Engineer: The target is a DUF2844 domain-containing protein from an Acidobacteriota bacterium. Its binding site spans loops, strands and helices, and the binder is an 89-residue helical minibinder.

Target: MIQRFQLGLLLLAAMIASAPRASAALGQPVRSVEGDRIMMQGELKIIPGEGFTVHQIATRAGITVKEYVSADGVVFGVSWHGSVFPDLSHLLGSYFAEFQRAAAAQATYRRRHIMVHTQKLVVETGGHMRDLRGRAYLPALLPAGASAAIVE

Starting binder: EEEEEKAEVFKEIYDFLSKYAKDDEQREEFAETLEDYQEQFAGVSASKLRRAYKKAKKILEKAIKEDELDGEDFMYNFMFYLMLYISEQ

Here is the predicted structure of the unmutated complex.
Amino acid sequence: MIQRFQLGLLLLAAMIASAPRASAALGQPVRSVEGDRIMMQGELKIIPGEGFTVHQIATRAGITVKEYVSADGVVFGVSWHGSVFPDLSHLLGSYFAEFQRAAAAQATYRRRHIMVHTQKLVVETGGHMRDLRGRAYLPALLPAGASAAIVE
Amino acid sequence: EEEEEKAEVFKEIYDFLSKYAKDDEQREEFAETLEDYQEQFAGVSASKLRRAYKKAKKILEKAIKEDELDGEDFMYNFMFYLMLYISEQ
């Protein structure tokens, strides 16, 4: 007789574990976009596309960020436009470290166009002072039949 | 305190960039851009900002020593590397 199955106890008290906020970013589920909007203190607009949706965040600092979400609900691309660069460690998430290493290895200071193409990630930056723009995407996650040109 | 130190770093950044501006119009563009950076990166600690500034400045000082830059290319690259190092751990 052993009994006892009480597990009884409940300890489930309310650990309202604040779920760790999913870092917004490439490769993450669409539900992370609301966290991105909050972090950027921005306004969100959802714009339908062919086989994807664009979640556009207009930030208080005057940057427009677009997150491109596949029909499967995954962020496969991001783009930005504004007078300053956005925080790319947030937008690129787990891909930021490889971008940073690749960008630092170029060590270029004579161009306004930086292109990084690693095995999983493409990042392109460009524009002019006070009119900066760029994009990043994961080629493997592009919607079927779509070209990277949709991330603009 | 923290905000005063960040303001000092941004003043140092402006002083650095403005020495290489081609005219007063470009210096004003630098100032406007730095104001937007202050808002965009308001959550960054002063020590991280100063470290990022030193790294970006070192890259651009090498460029200055190696010869002329278009002022817009100079500012673009400085701001790119500043962002890159602000975002570093």

How do they meet?

Analyst: The binder's fourth helix lies against target F85, F96, F99 and the loop carrying Y109 and R112. Its second helix meets target V84, M129 and R130. All structures and outcomes here are computed predictions, not assay results.

Engineer: Each mutant edits the best binder so far, the parent sequence. What about M to L at position 83 with E to Q at position 88?

Analyst: In the fourth helix, the methionine touches target F85 and L88, and the glutamate target Q100. This is expected to hurt. Leucine misses target L88, and binder L84 loses target F96, suggesting looser hydrophobic packing.

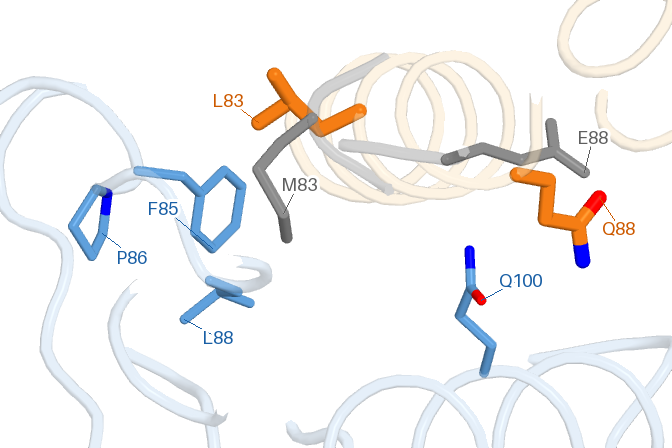
M to L at position 83 and E to Q at position 88, old side chains gray and new orange, with target F85, L88 and Q100 in blue. In every panel, a dashed line is a polar contact in that particular model; the text goes by what most predictions agree on, which may be fewer bonds.

Engineer: Y to R at position 81 with M to H at position 83?

Analyst: The fourth-helix tyrosine hydrogen-bonds to target T108's backbone, while the methionine meets target F85 and L88. Little change is expected, so the parent sequence stays. Arginine bonds to the target backbone at A103, and histidine at P86, perhaps offsetting the lost contacts.

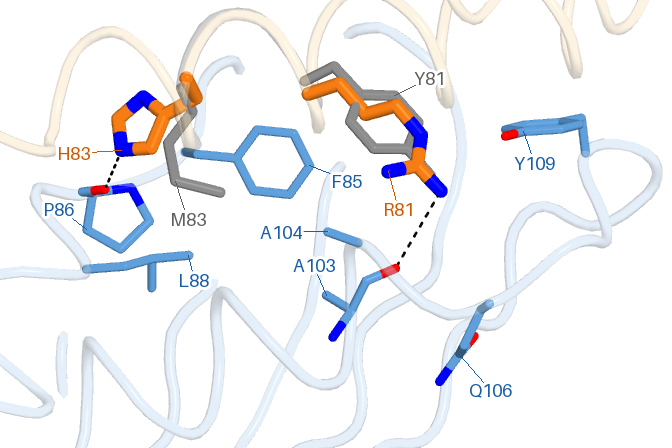
Y to R at position 81 and M to H at position 83, near target P86, A103 and Y109.

Engineer: F to Y at position 41 with D to E at position 73?

Analyst: The second-helix phenylalanine touches target D87, and the fourth-helix aspartate forms a salt bridge with target R112. The pair looks neutral and is not kept. Both interactions disappear, but binder D70 takes over the bridge, which may compensate.

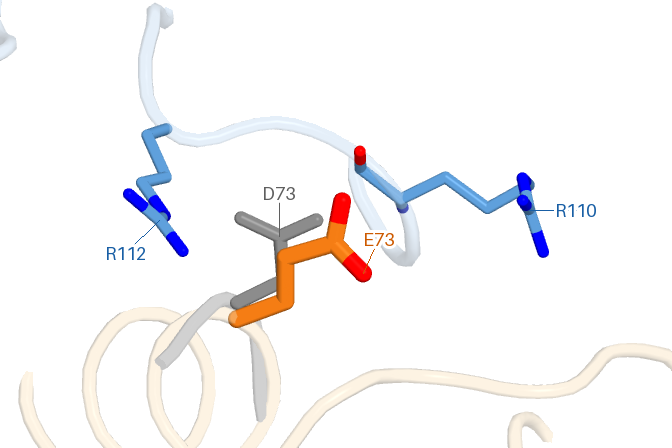
D to E at position 73, beside target R110 and R112.

Engineer: M to K at position 83 with L to I at position 84?

Analyst: The methionine rests against target F85 and L88, the leucine against target F96, F99 and Q100. Together the edits are expected to hurt. Lysine misses target L88 and isoleucine misses target F96, so a charge probably sits beside a less well covered hydrophobic patch.

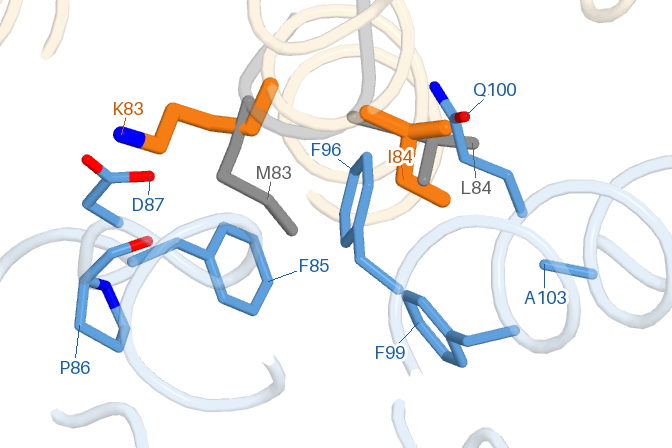
M to K at position 83 and L to I at position 84, near target F85, F96 and F99.

Engineer: Y to R at position 76?

Analyst: This fourth-helix tyrosine nestles among target F85, R112, G126 and L132, hydrogen-bonding to T125 and the target backbone. Arginine is expected to hurt. It finds other backbone partners, but binder E72 loses its bridge to target R112. A positive charge probably suits this partly hydrophobic, arginine-bordered pocket poorly.

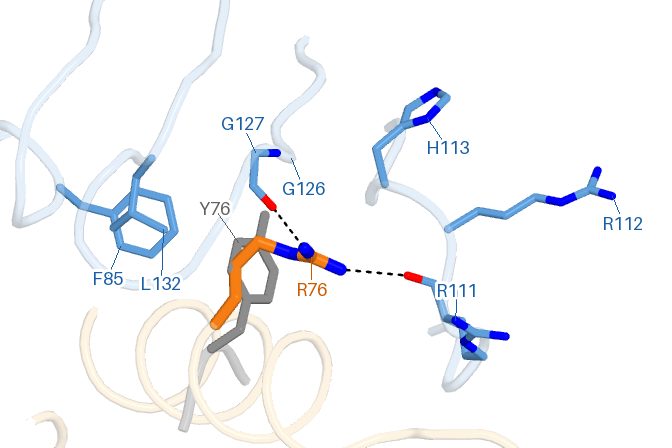
Y to R at position 76, among target F85, R112 and L132.

Engineer: F to Y at position 41 with Y to F at position 76?

Analyst: The phenylalanine touches target D87, and the tyrosine fills that same pocket. This mutant is expected to help and becomes the parent sequence. Binder Y41 has no lasting contact, while binder F76 trades hydrogen bonds for packing against target I114 and T125. The pocket may prefer a nonpolar ring, though neither edit is tested alone.

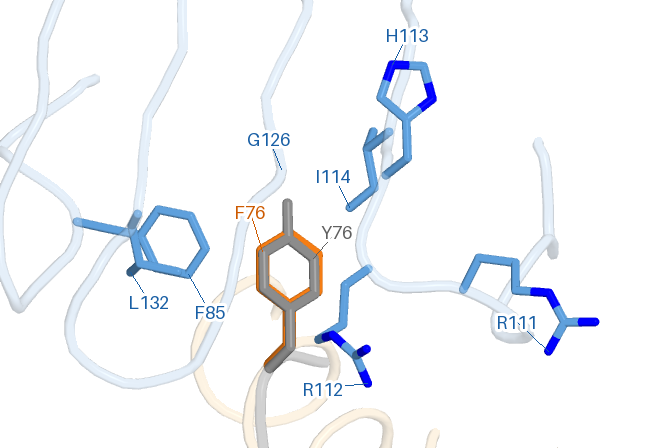
Y to F at position 76, among target F85, I114 and L132.

Engineer: What of L to A at position 69, E to D at position 72, F to Y at position 76 and F to L at position 80?

Analyst: The loop leucine touches target R110, and the glutamate holds target R112, H128 and M129. Both phenylalanines contact target F85, I114 and T125. The combination is expected to hurt. Alanine loses contact, aspartate hardly reaches, tyrosine drops target I114, and the new leucine misses target F99. Shorter side chains plausibly cost packing, but no single edit can be blamed.

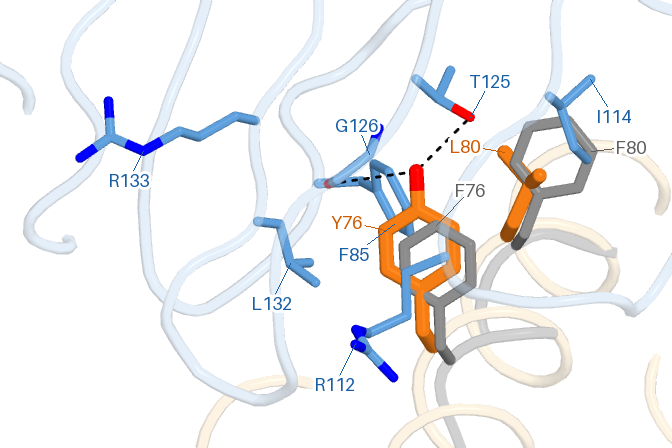
F to Y at position 76 and F to L at position 80, near target F85, I114 and T125.

Engineer: Q to F at position 40 with F to Y at position 80?

Analyst: The second-helix glutamine bonds to target F85's backbone, and the phenylalanine's neighbours include target F99, A103 and I114. These edits are expected to hurt. Binder F40 gains packing from target A61, I63, V84 and P86 but forfeits the bond, and binder Y80 loses target A103. Either the missing bond or a hydroxyl in hydrophobic surroundings could be responsible.

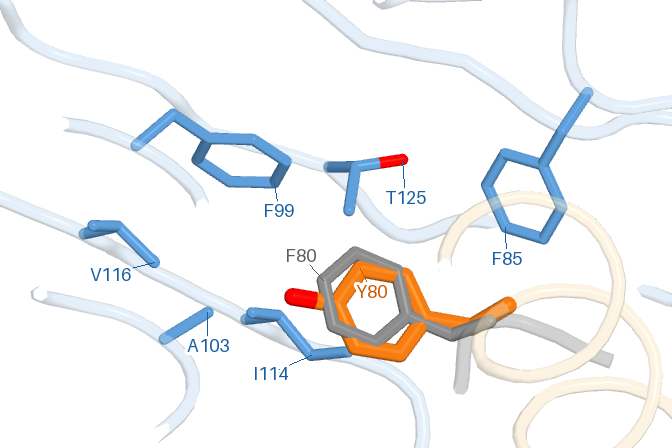
F to Y at position 80, among target F85, F99 and I114.

Engineer: M to N at position 79?

Analyst: This fourth-helix methionine leans on target F85. Asparagine is expected to help, and it carries forward. It keeps that contact and adds target L132, while binder Q26, D36 and E39 gain packing. The smaller side chain may let the second helix settle better, despite some lost polar contacts elsewhere.

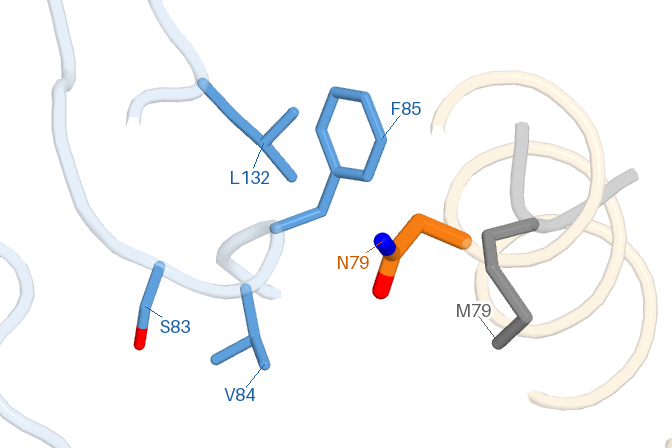
M to N at position 79, beside target F85 and L132.

Engineer: T to W at position 33 with E to M at position 72?

Analyst: The second-helix threonine hydrogen-bonds to target R130. The glutamate lies against target R112 and M129, bonding to the latter's backbone. This mutant is expected to hurt badly. Tryptophan reaches target S83, V84 and R130, but methionine makes no stable contact. Losing the glutamate's anchor, adding bulk, or both could explain it.

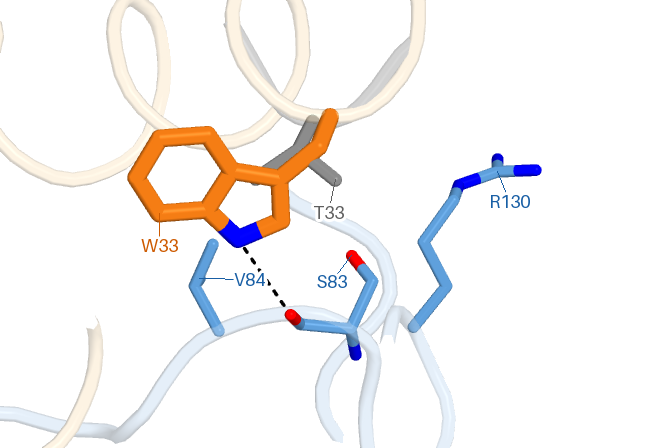
T to W at position 33, near target S83, V84 and R130.

Engineer: How about K to E at position 57, N to L at position 77, L to M at position 84 and S to A at position 87?

Analyst: The third-helix lysine has no regular partner. In the fourth helix, the asparagine touches target Y109, the leucine target F96 and Q100, and the serine target F96. The set is expected to help, and all four edits are kept. Methionine adds target F99, alanine retains target F96, leucine grazes target R111, and glutamate stays out of contact. Flexible methionine may fit the aromatic patch better, but its share is unknown.

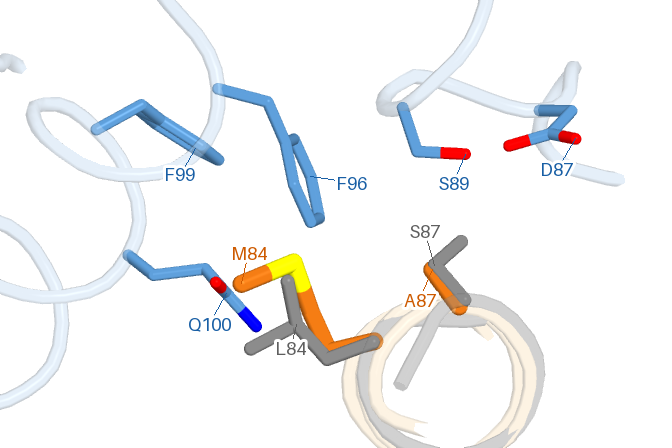
L to M at position 84 and S to A at position 87, near target F96, F99 and Q100.

Engineer: Q to M at position 40 with D to E at position 70?

Analyst: The glutamine touches target V84 and bonds to target F85's backbone, while the loop aspartate pairs with target R112. Replacing both is expected to hurt substantially. Methionine meets target V84 and P86 without that bond, and glutamate loses the salt bridge. Packing apparently fails to make up for these polar links.

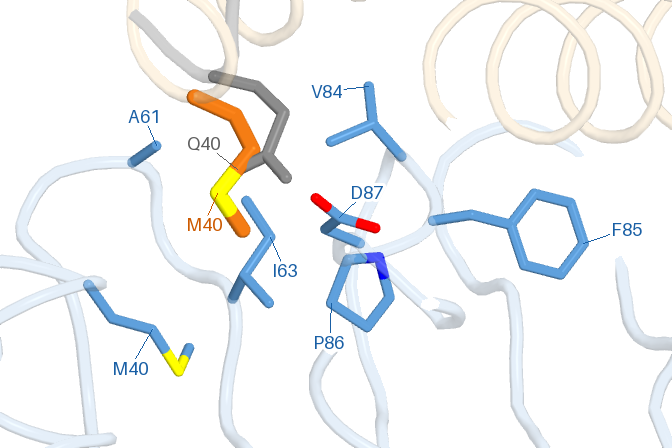
Q to M at position 40, beside target V84, F85 and P86.

Engineer: E to K at position 32?

Analyst: This second-helix glutamate forms a salt bridge with target R130. Reversing its charge is expected to make little difference, so the parent sequence stands. Lysine still touches that arginine, and binder E29 picks up the bridge, probably cushioning the change.

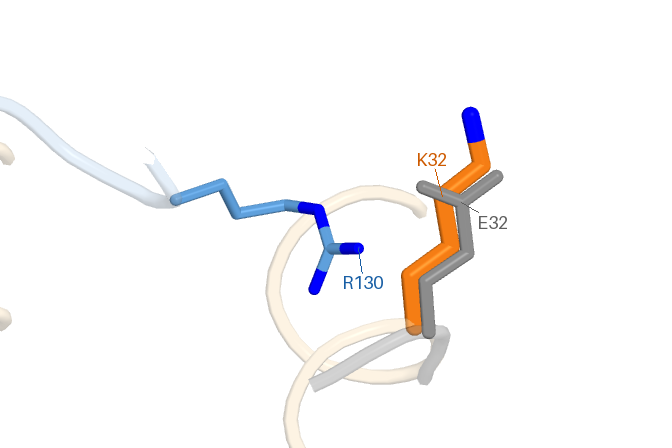
E to K at position 32, beside target R130.

Engineer: Y to F at position 37 with D to N at position 67?

Analyst: The second-helix tyrosine rests on target V84, and the loop aspartate has no consistent contact. The pair is expected to help and joins the parent sequence. Phenylalanine keeps target V84, asparagine reaches target Y109, and binder N79 now bonds to the target backbone at S83 and F85. Removing the hydroxyl might make room for those bonds, though the loop edit could matter too.

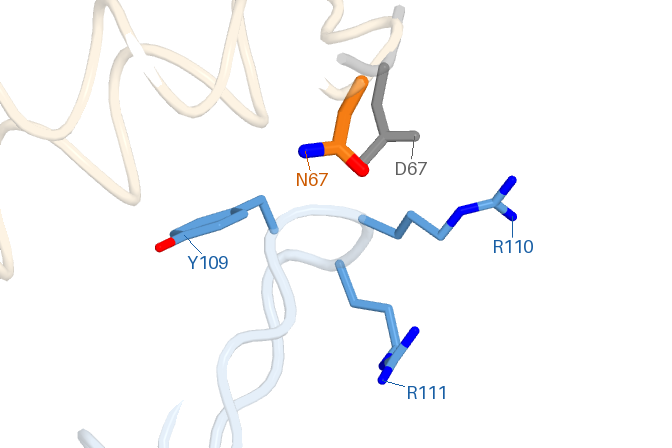
D to N at position 67, near target Y109, R110 and R111.

Engineer: Y to F at position 81 with E to S at position 88?

Analyst: The tyrosine only brushes target Y109, as the glutamate does target Q100. No real change is expected, and neither edit is kept. Phenylalanine settles against target Y109 and serine bonds to target Q100, but binder N67 loses target Y109, possibly cancelling the gains.

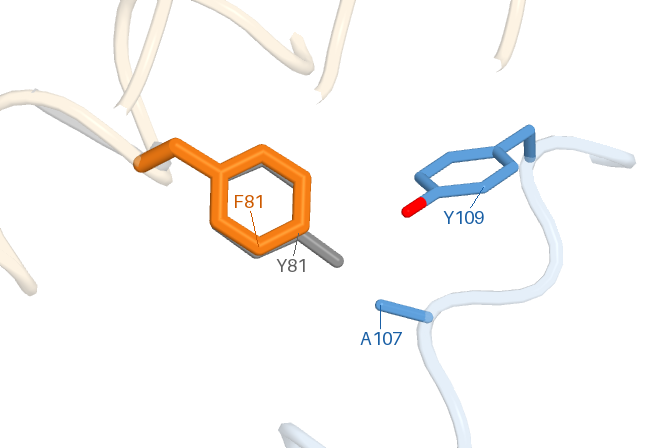
Y to F at position 81, near target A107 and Y109, with the old binder laid onto the new pose.

Engineer: Q to R at position 40 with N to H at position 79?

Analyst: Both old residues bond to target F85's backbone, and the asparagine also engages target S83 and L132. These edits are expected to hurt severely. Arginine bonds to the target backbone at F85 and P86, while histidine touches target V84 and F85 without asparagine's bonds. Larger side chains may fit poorly along this loop, though their effects cannot be separated.

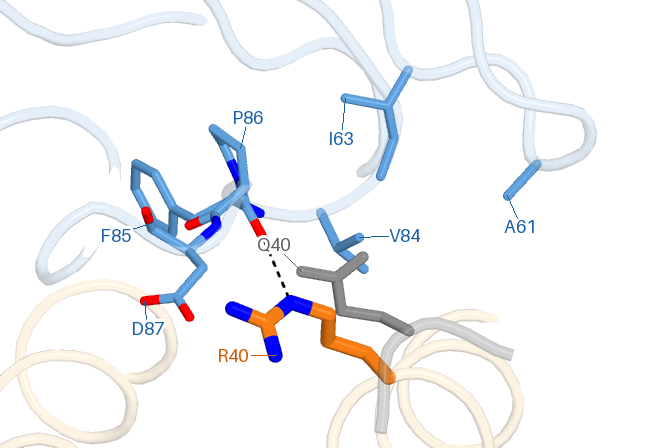
Q to R at position 40, beside target V84, F85 and P86.

Engineer: T to G at position 33?

Analyst: The threonine now just skims target S83, V84, M129 and R130. Glycine is expected to hurt. It grazes only target R130, and binder Q26 loses target M129. Such light contacts explain little, but glycine may also destabilize the helix.

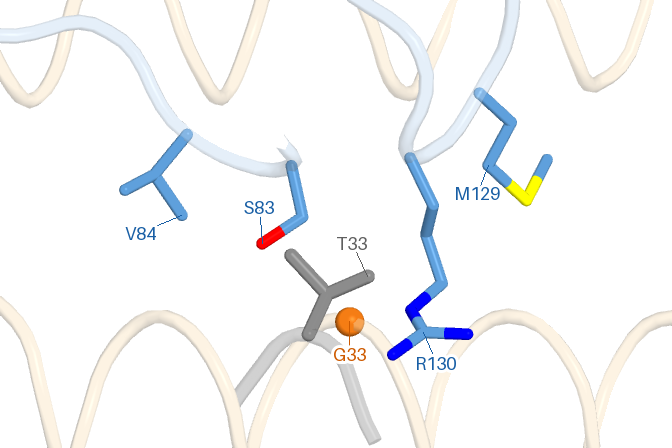
T to G at position 33, near target S83, V84, M129 and R130.

Engineer: Which design comes out best?

Analyst: The mutant that introduced binder F37 and N67, which also carries Y41, E57, F76, L77, N79, M84 and A87. It is predicted to be far better than the start, with a confidently modelled interface.

Final binder: EEEEEKAEVFKEIYDFLSKYAKDDEQREEFAETLEDFQEQYAGVSASKLRRAYKKAEKILEKAIKENELDGEDFMFLFNFYLMMYIAEQ

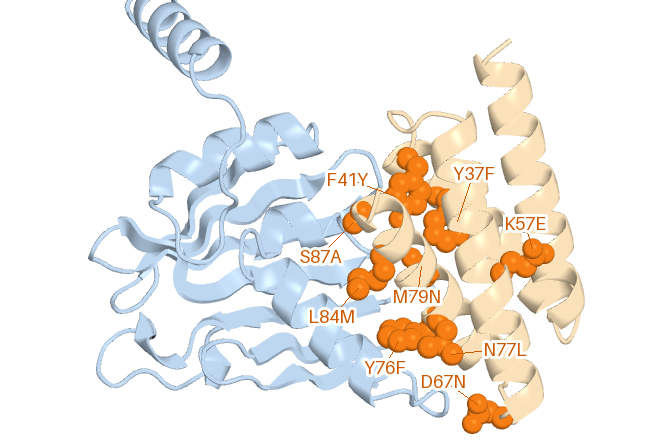
The final complex, target pale blue and binder pale orange, with side chains that differ from the start as orange spheres.

Engineer: What does this target want from a binder?

Analyst: The predictions favor a hydrophobic fourth-helix face: phenylalanines at positions 76 and 80 against target F85 and I114, and methionines at positions 83 and 84 covering target L88, F96 and F99. They also favor polar side chains that reach the target's backbone, namely binder Q40, E72 and N79, with acidic residues facing target R60, R112 and R130.

They disfavor arginine at position 76 and glycine at position 33. Mutants replacing binder Q40, E72 or F80 are all expected to hurt as well, although each carries other edits, so keeping those residues is a more tentative lesson.